User: The target is Tox-ART-HYD1 domain-containing protein.

Target sequence: MIVYHYTSEKAYNQIMRTREFYPSFFSTALDAAYGEGWYFTDLPPSSSDKELYQLWGQPVPERVKRYLMFDIDESLLQNTRTHVYRLPLETIEGRILKLNLRYTLQRRIVIRFIEGGER

Starting nanobody, numbered sequentially like the target: QVQLVESGGGLVQAGGSLRLSCAASGSIFSISDLGWYRQAPGKQRELVAAITSDGKTEYADSVKGRFTISRDNAKNTVYLQMNSLKPGDTAVYYCNLEHMSGVKFRIYWGQGTQVTVSS

Computed backbone of the complex, before any changes:
């Protein structure tokens, strides 16, 4: 499924420089029970700021300036709440998601980075 | 949309040579960075060689002095000349194209070509 990670300009620039997407602890109490991993939404970059802010339950203008677009096999994602998906930390050997790699399971591509950009 | 098609793979004896080609569709080849990656069974995909849009090259230590990356912008084609092949070079070889336009960044991948080096 196509999923997006929204982030700040600073974090985006660092990810583009290194090609390394580090896991995070979740930033809201609603998702704290799921723990560290990579968090995504199915809400596309064409979504309004108001729609995206609902993911955090508050306005977060600095966190929605840039996006990373991935195609991830739905079976690898944990639906933690409406529009929020977690890729568990143990899914990636080495615990760093590398943008310039395609991840395979049983010779099938299950994770790939597609693009990043600004909204 | 860019499509990438690798060719030139096959079976070769150790010490032999192969030339891989990757043809790109579309209009962004000349302003994009190109790379060759390989993946052996049970290993992660690794960078083999890269060439920037302005012609700067980078090589993995394991292939320096044996492999040469080049590009022909008139033919929308990137090449990998592989000399002095070793059994450890056996892998599926993938080309990629990395395109940056302002803050937008996109990676395209080919489907791969098998290289098998027999002892």
């Amino acid at each position: 499924m196509i999923v997006y990670h929204y982030t700040s300009e600073k974090a985006y620039n660092q990810i583009m420089r290194t090609r390394e997407f580090y896991p995070s602890f979740f930033s809201t109490a609603l998702d704290a029970a799921y723990g560290e991993g990579w968090y995504f939404t199915d809400l596309p970059p064409s979504s309004s700021d108001k729609e995206l802010y609902q993911l955090w339950g508050q306005p977060v203008p600095e966190r929605v300036k840039r996006y990373l677009m991935f195609d991830i096999d739905e079976s690898l994602l944990q639906n933690t709440r409406t529009h929020v998906y977690r890729l568990p930390l143990e899914t990636i050997e080495g615990r760093i998601l590398k943008l310039n790699l395609r991840y395979t399971l049983q010779r099938r591509i299950v994770i790939r980075f597609i693009e990043g950009g600004e909204r | 949309q860019v499509q990438l098609v690798e060719s030139g793979g096959g079976l070769v004896q150790a010490g032999g040579s192969l030339r891989l080609s990757c043809a790109a569709s579309g209009s962004i080849f000349s302003i994009s960075d190109l790379g060759w990656y390989r993946q052996a069974p049970g290993k992660q995909r690794e960078l083999v060689a890269a060439i920037t849009s302005d012609g700067k090259t980078e090589y993995a230590d394991s292939v320096k002095g044996r492999f040469t990356i080049s590009r022909d912008n008139a033919k929308n084609t990137v090449y990998l000349q592989m000399n002095s092949l070793k059994p450890g070079d056996t892998a599926v070889y993938y080309c990629n194209l990395e395109h940056m336009s302002g803050v937008k960044f996109r990676i395209y991948w080919g489907q791969g070509t098998q290289v098998t080096v027999s002892s």

All structures and binding effects here are computed predictions, not measurements.

What do the replacements M100K and I107M in the binder's CDR3 do?

Advisor: Together they are predicted to boost binding. Binder position 100 has no steady contact with either residue. At 107, methionine keeps isoleucine's backbone hydrogen bond with target I114 and its packing against F113, and also reaches target L99 and N100. The binder's framework Y37 picks up contact with N100 too. A longer, flexible side chain may fit this surface better, though neither replacement is tested alone. Both carry forward.

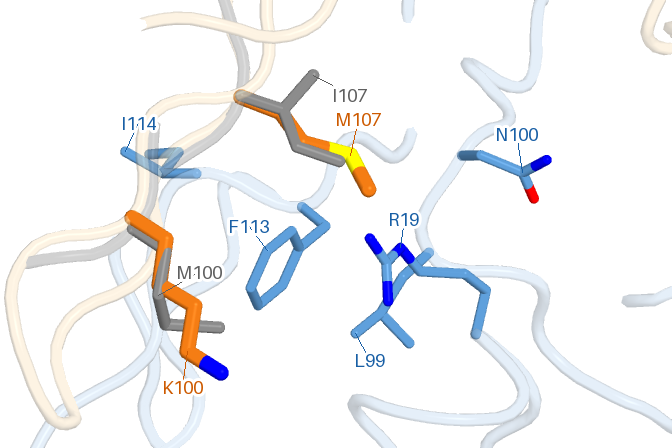
I107M and M100K near target L99, N100, F113 and I114, with old side chains in gray, new ones in orange and target residues in blue. Here and below, any dashes link polar atoms that lie close in one sampled model; the description keeps to bonds found in a majority of the models.

User: What about F105W, in the same loop?

Advisor: This design ranks far higher. Phenylalanine lies against target M16, R19 and F113 and makes a backbone hydrogen bond with G116. Tryptophan keeps all that and extends its packing to target Y12, I15, L68, L99 and G116, so its larger ring probably fills a mostly hydrophobic pocket more completely. Elsewhere, binder Y37 meets target L101, while binder Q44 and K100 hydrogen-bond to the backbones of target T104 and M16, respectively. W105 joins the best design so far.

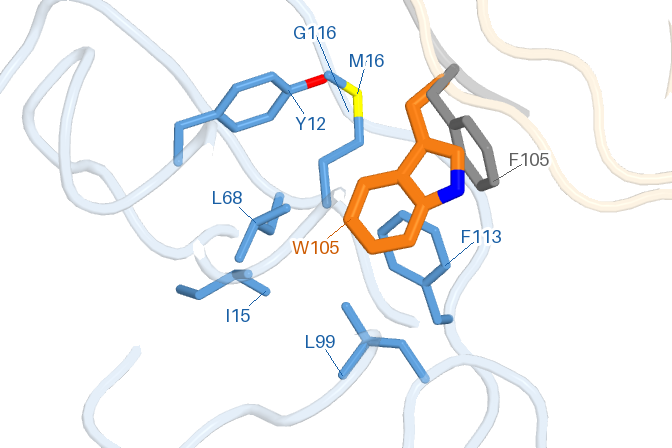
F105W among target Y12, I15, M16, L68, L99, F113 and G116.

User: How does V103P fare in CDR3?

Advisor: The design is much less likely to bind, by the model. Valine makes a backbone hydrogen bond to target Y12 and rests against E118, whereas the proline version has no reliable placement on the target. Proline restricts the backbone, which may not suit the loop with its present neighbors, but the contacts don't establish a cause. V103 stays.

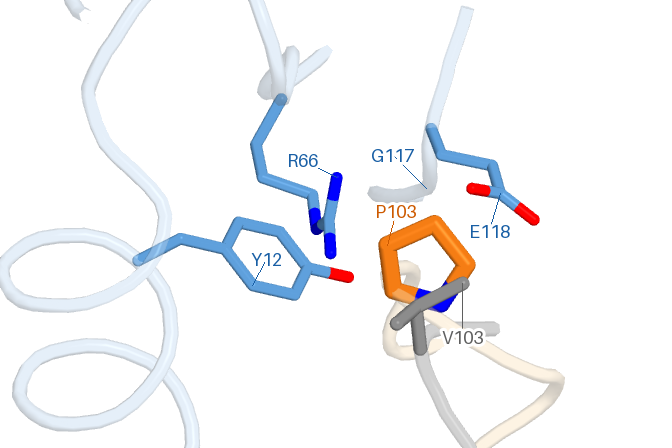
V103P overlaid on the earlier design's pose, beside target Y12, R66, G117 and E118.

User: And D33Q, over in CDR1?

Advisor: It ranks better. Aspartate only grazes target R19, while glutamine forms a hydrogen bond with it. Although a negative charge might seem the natural partner for arginine, reach appears to matter more here, and binder E98 already supplies a salt bridge to R19. Q33 is kept.

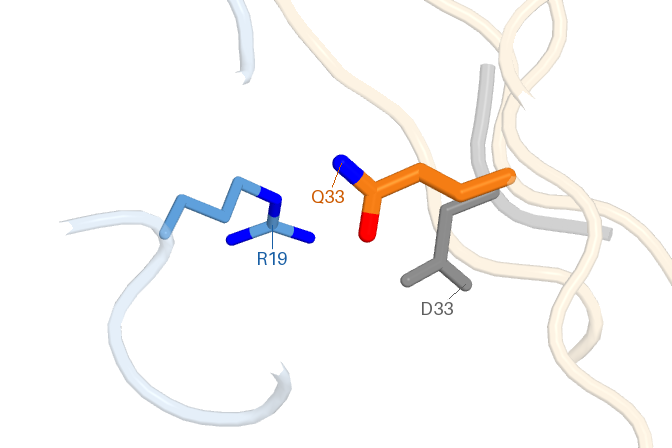
D33Q next to target R19.

User: What happens when V103P is combined with K104T?

Advisor: The pair is predicted to diminish binding sharply. In the best design so far, binder V103 contacts target Y12 and E118, and binder K104 just brushes target Y12 and G116. The variant yields no dependable complex to compare with that. Since V103P alone has a similar effect, this says little about threonine, except that it doesn't compensate. Neither is adopted.

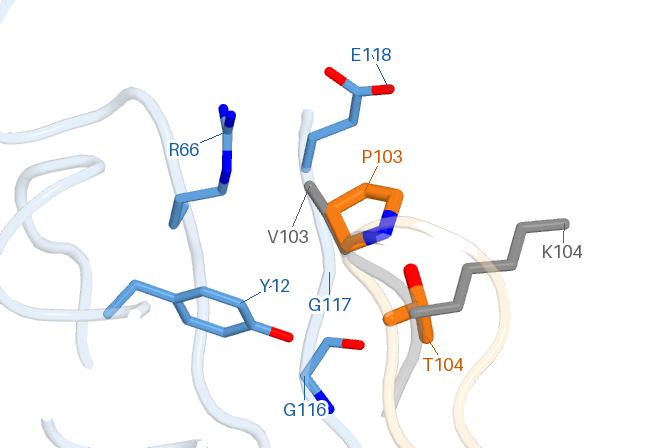
V103P and K104T superimposed on the earlier design's pose, near target Y12, R66, G116, G117 and E118.

User: What about V103L with R106L in CDR3?

Advisor: That design ranks far lower. Binder R106 normally lies along target E115 and forms a salt bridge with it, which leucine cannot do. Leucine at 103 also adds bulk where valine meets target Y12 and E118. Either could matter, and the model cannot place this binder with confidence, so both are dropped.

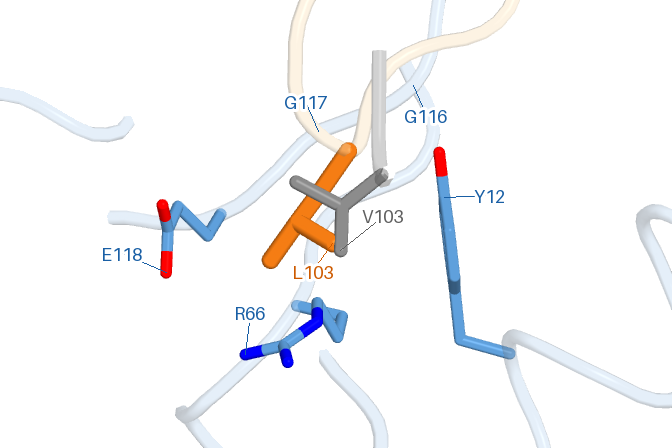
V103L laid onto the earlier design's pose, with target Y12, R66, G116, G117 and E118.

User: What does M107E do?

Advisor: It makes the design far less likely to bind, by the model. Methionine packs against target N100 and F113 while its backbone pairs with I114. No trustworthy pose emerges with glutamate. The likely difficulty is burying a negative charge against an aromatic ring, in a spot that accepts the nonpolar isoleucine and methionine. M107 remains.

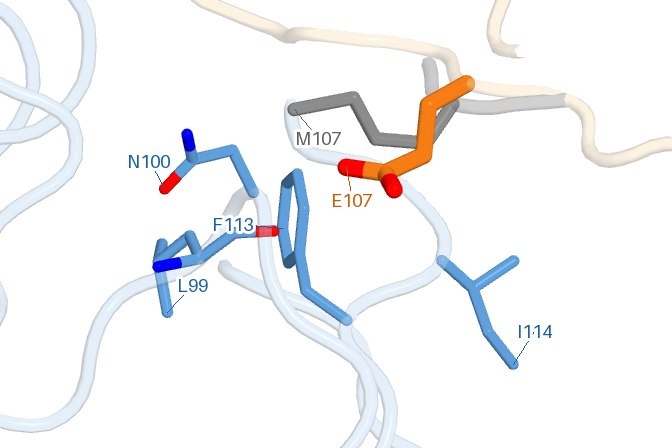
M107E overlaid on the earlier design's pose, near target L99, N100, F113 and I114.

User: How do G102S and R106Y work out in CDR3?

Advisor: They rank much worse than the best design so far. Binder G102 has only a glancing contact with target M16, while tyrosine at 106 gives up the positive charge that pairs with target E115. Losing that salt bridge is a plausible cause, but the binding mode is uncertain and serine's effect cannot be separated out. Neither carries forward.

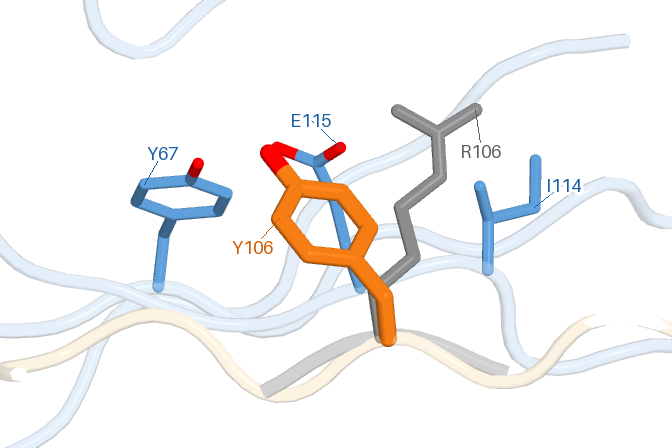
R106Y set onto the earlier design's pose, beside target Y67, I114 and E115.

User: And E98Q with R106F, also in CDR3?

Advisor: A large drop in binding is predicted. Binder E98 forms a salt bridge with target R19, as binder R106 does with target E115, and these replacements neutralize the binder's side of both. The model finds no convincing arrangement for the complex. That suggests charge pairing matters, without showing which pair matters more. E98 and R106 stay.

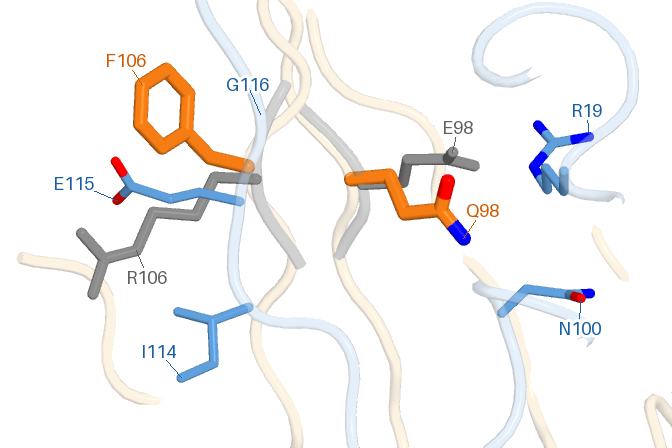
E98Q and R106F superimposed on the earlier design's pose, with target R19, N100, I114, E115 and G116.

User: What comes of G102N together with V103P?

Advisor: This design ranks higher. Where glycine hardly reaches target M16, asparagine packs against it and hydrogen-bonds to N13 on the same helix. Proline keeps valine's backbone hydrogen bond to target Y12 and its contact with E118, and also rests on R66.

Proline's effect thus seems to depend on context, since both earlier designs containing it have glycine at 102. Asparagine may anchor a turn that proline can then stiffen, although G102N is not tested alone. Both enter the best design so far.

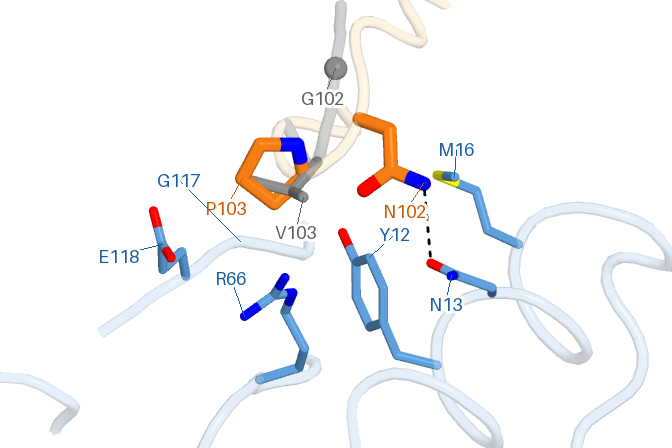
G102N and V103P with target Y12, N13, M16, R66, G117 and E118.

User: What about K104R, next along the loop?

Advisor: The ranking is essentially unchanged. Lysine and arginine both just skim target Y12, M16 and G116. Swapping one long, positive side chain for another appears to matter little where there is so little contact. K104 is retained.

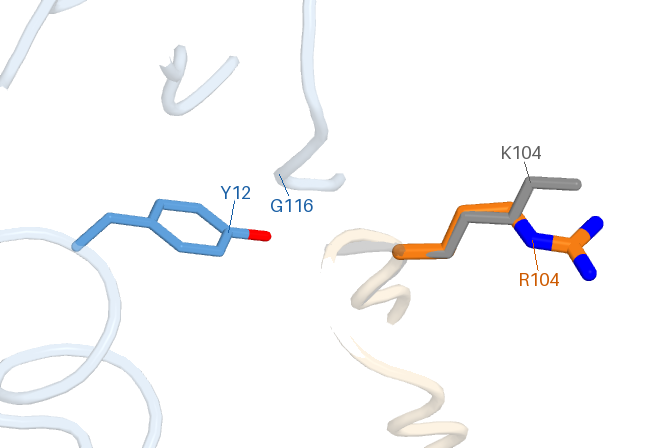
K104R near target Y12 and G116.

User: How does W105Y compare?

Advisor: It is predicted to diminish binding greatly. Tryptophan fills the pocket lined by target Y12, I15, M16, R19, L68, L99, F113 and G116, and with tyrosine the model no longer settles on a pose. Smaller size is probably not the whole explanation, because phenylalanine sits here in the starting design. Tyrosine's hydroxyl may be poorly accommodated among the nonpolar side chains. W105 stays.

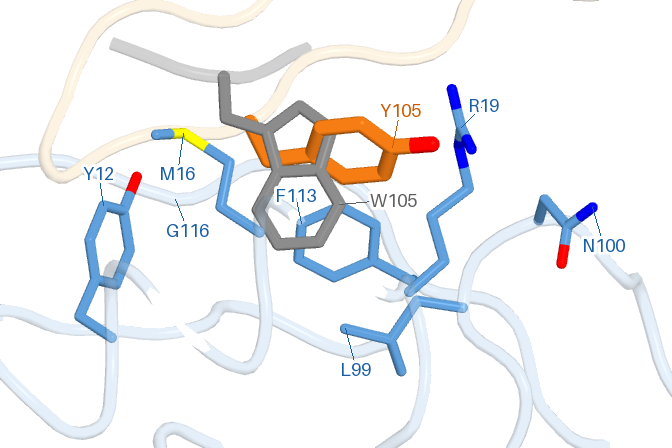
W105Y overlaid on the earlier design's pose, among target Y12, M16, R19, L99, F113 and G116.

User: What if N102G and W105F restore the starting residues at those positions?

Advisor: The design ranks far worse. Glycine loses asparagine's contacts with target N13 and M16. Phenylalanine holds on to target M16, R19 and F113 and the backbone bond with G116, but no longer packs against Y12, I15, L68, L99 or G116. Binder K100 also lets go of target M16, and binder E98 stops packing against target R19. Binder M107 gains contact with target L99, but the hold on the helix looks looser overall. Both replacements are discarded.

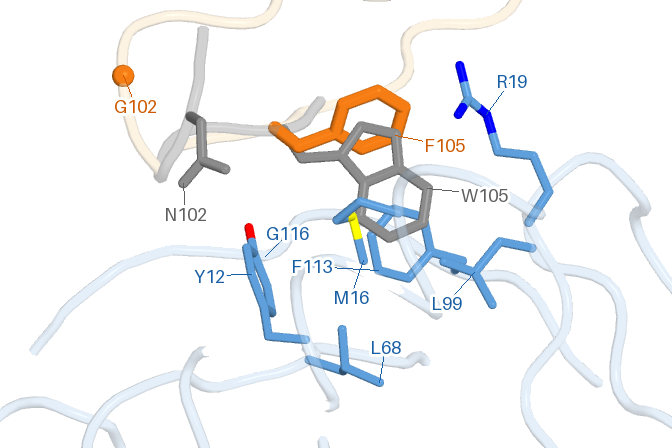
W105F and N102G with target Y12, M16, R19, L68, L99, F113 and G116.

User: And W105F by itself?

Advisor: It ranks lower, though less severely than the pair. Phenylalanine keeps the backbone bond with target G116 and packs against M16, L99 and F113, but covers less of the pocket, missing Y12, I15, R19 and L68. This supports the value of the larger ring. Because the previous design differs only by N102G, the comparison also suggests that binder N102 contributes in its own right. The best design so far keeps W105.

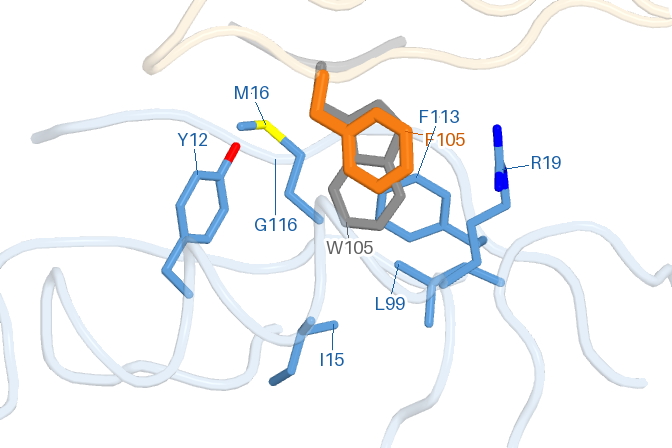
W105F among target Y12, I15, M16, R19, L99, F113 and G116.

User: What do N102Q and P103K do?

Advisor: They leave the design less likely to bind, by the model. Glutamine trades asparagine's contacts with target N13 and M16 for a backbone hydrogen bond to R66. Lysine gives up proline's bond to target Y12 and its packing on R66 and E118, pairing instead with the E118 backbone. Binder K104 gains a hydrogen bond to target Y67 and a salt bridge with E115. The loop seems to shift from the helix toward the strands, and the new bonds apparently don't repay the loss. N102 and P103 remain.

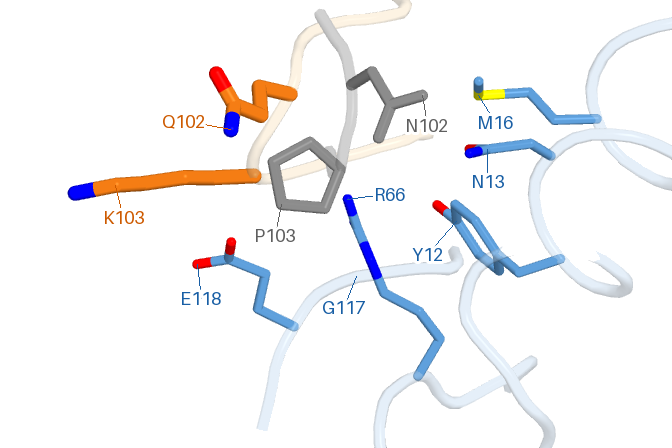
N102Q and P103K near target Y12, N13, M16, R66, G117 and E118.

User: How about E98Y with P103N?

Advisor: This combination ranks much lower. Tyrosine cannot reproduce binder E98's salt bridge with target R19, and asparagine removes the proline ring that rests against target R66 and E118. With no reliable model of the complex, the share due to each is unclear. Neither is kept.

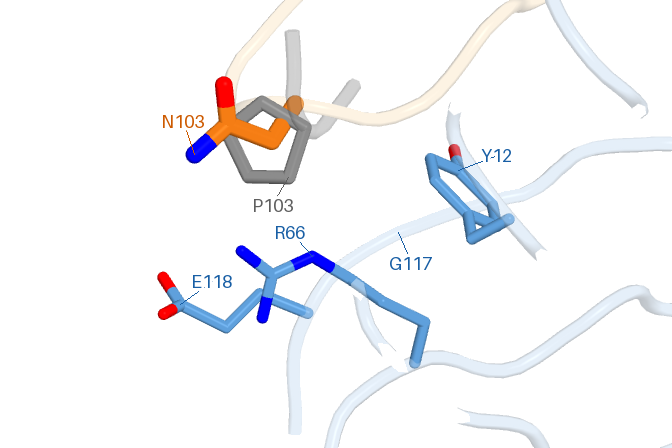
P103N laid onto the earlier design's pose, beside target Y12, R66, G117 and E118.

User: What is the effect of Q33L and E98P?

Advisor: Binding is predicted to diminish steeply. Binder Q33 and E98 both engage target R19, through a hydrogen bond and a salt bridge, and neither new side chain can do the same. Proline might also distort the base of CDR3. The binder's position becomes uncertain, so these explanations are tentative. Q33 and E98 stay.

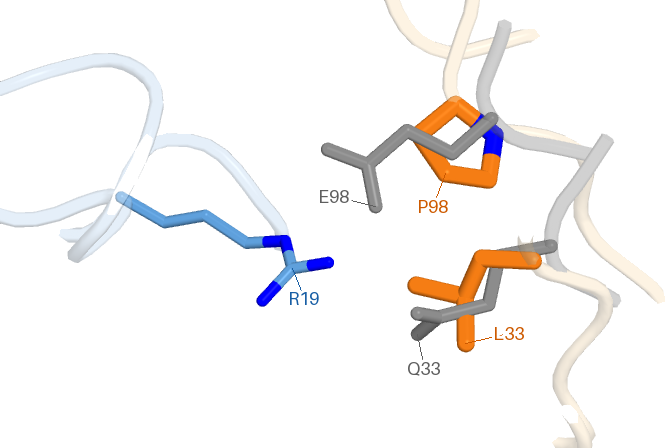
Q33L and E98P superimposed on the earlier design's pose, next to target R19.

User: And W105T?

Advisor: It ranks far worse. Threonine is small and polar, and would probably leave empty much of the space that tryptophan occupies between the target's helix and its L68, L99 and F113. The model offers no credible pose for it, and W105 is retained.

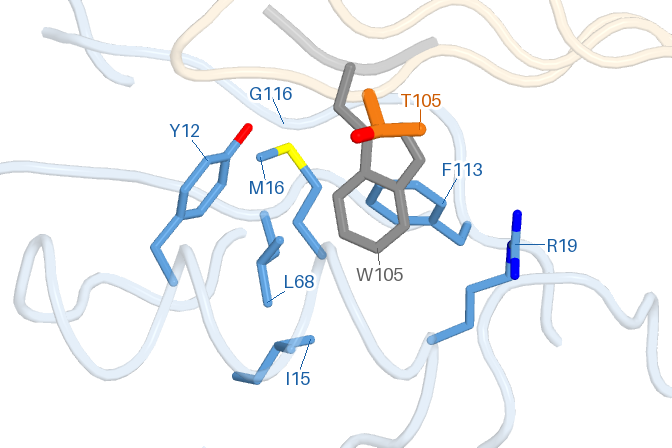
W105T overlaid on the earlier design's pose, among target Y12, I15, M16, R19, L68, F113 and G116.

User: Which design is best overall, and what does this target want from a binder?

Advisor: The best carries D33Q, M100K, G102N, V103P, F105W and I107M. It ranks far higher than the starting nanobody, and its interface is predicted with confidence.

Final sequence: QVQLVESGGGLVQAGGSLRLSCAASGSIFSISQLGWYRQAPGKQRELVAAITSDGKTEYADSVKGRFTISRDNAKNTVYLQMNSLKPGDTAVYYCNLEHKSNPKWRMYWGQGTQVTVSS

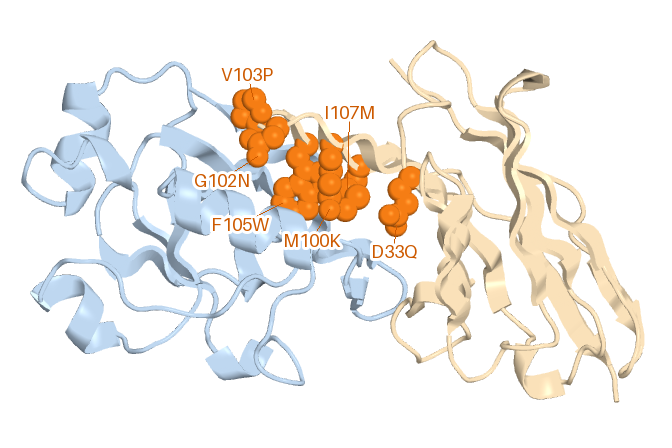
The whole final complex, with the target in pale blue, the binder in pale orange and the side chains that differ from the start as orange spheres.

Above all, the predictions favor tryptophan at binder position 105, filling the pocket between the target's helix and L68, L99 and F113. Phenylalanine does less well there, and tyrosine and threonine do far worse. Position 107 suits a nonpolar side chain such as methionine against target F113, and glutamate is best avoided. The backbones of binder 105 and 107 pair with target G116 and I114.

Around that core, the predictions favor matched polar partners: binder Q33 and a negative E98 for target R19, and a positive R106 for target E115. Every design that replaces E98 or R106 ranks far lower, though each also carries another replacement.

At the loop's tip, the model prefers binder N102, reaching target N13 and M16, together with P103, and disfavors that proline after glycine. Binder K100 contacts the target's helix, while position 104 accepts lysine or arginine. Framework Y37, Q39, Q44, R45 and W109 complete the modelled interface along the target's stretch from N100 to T104, although no replacement tests them.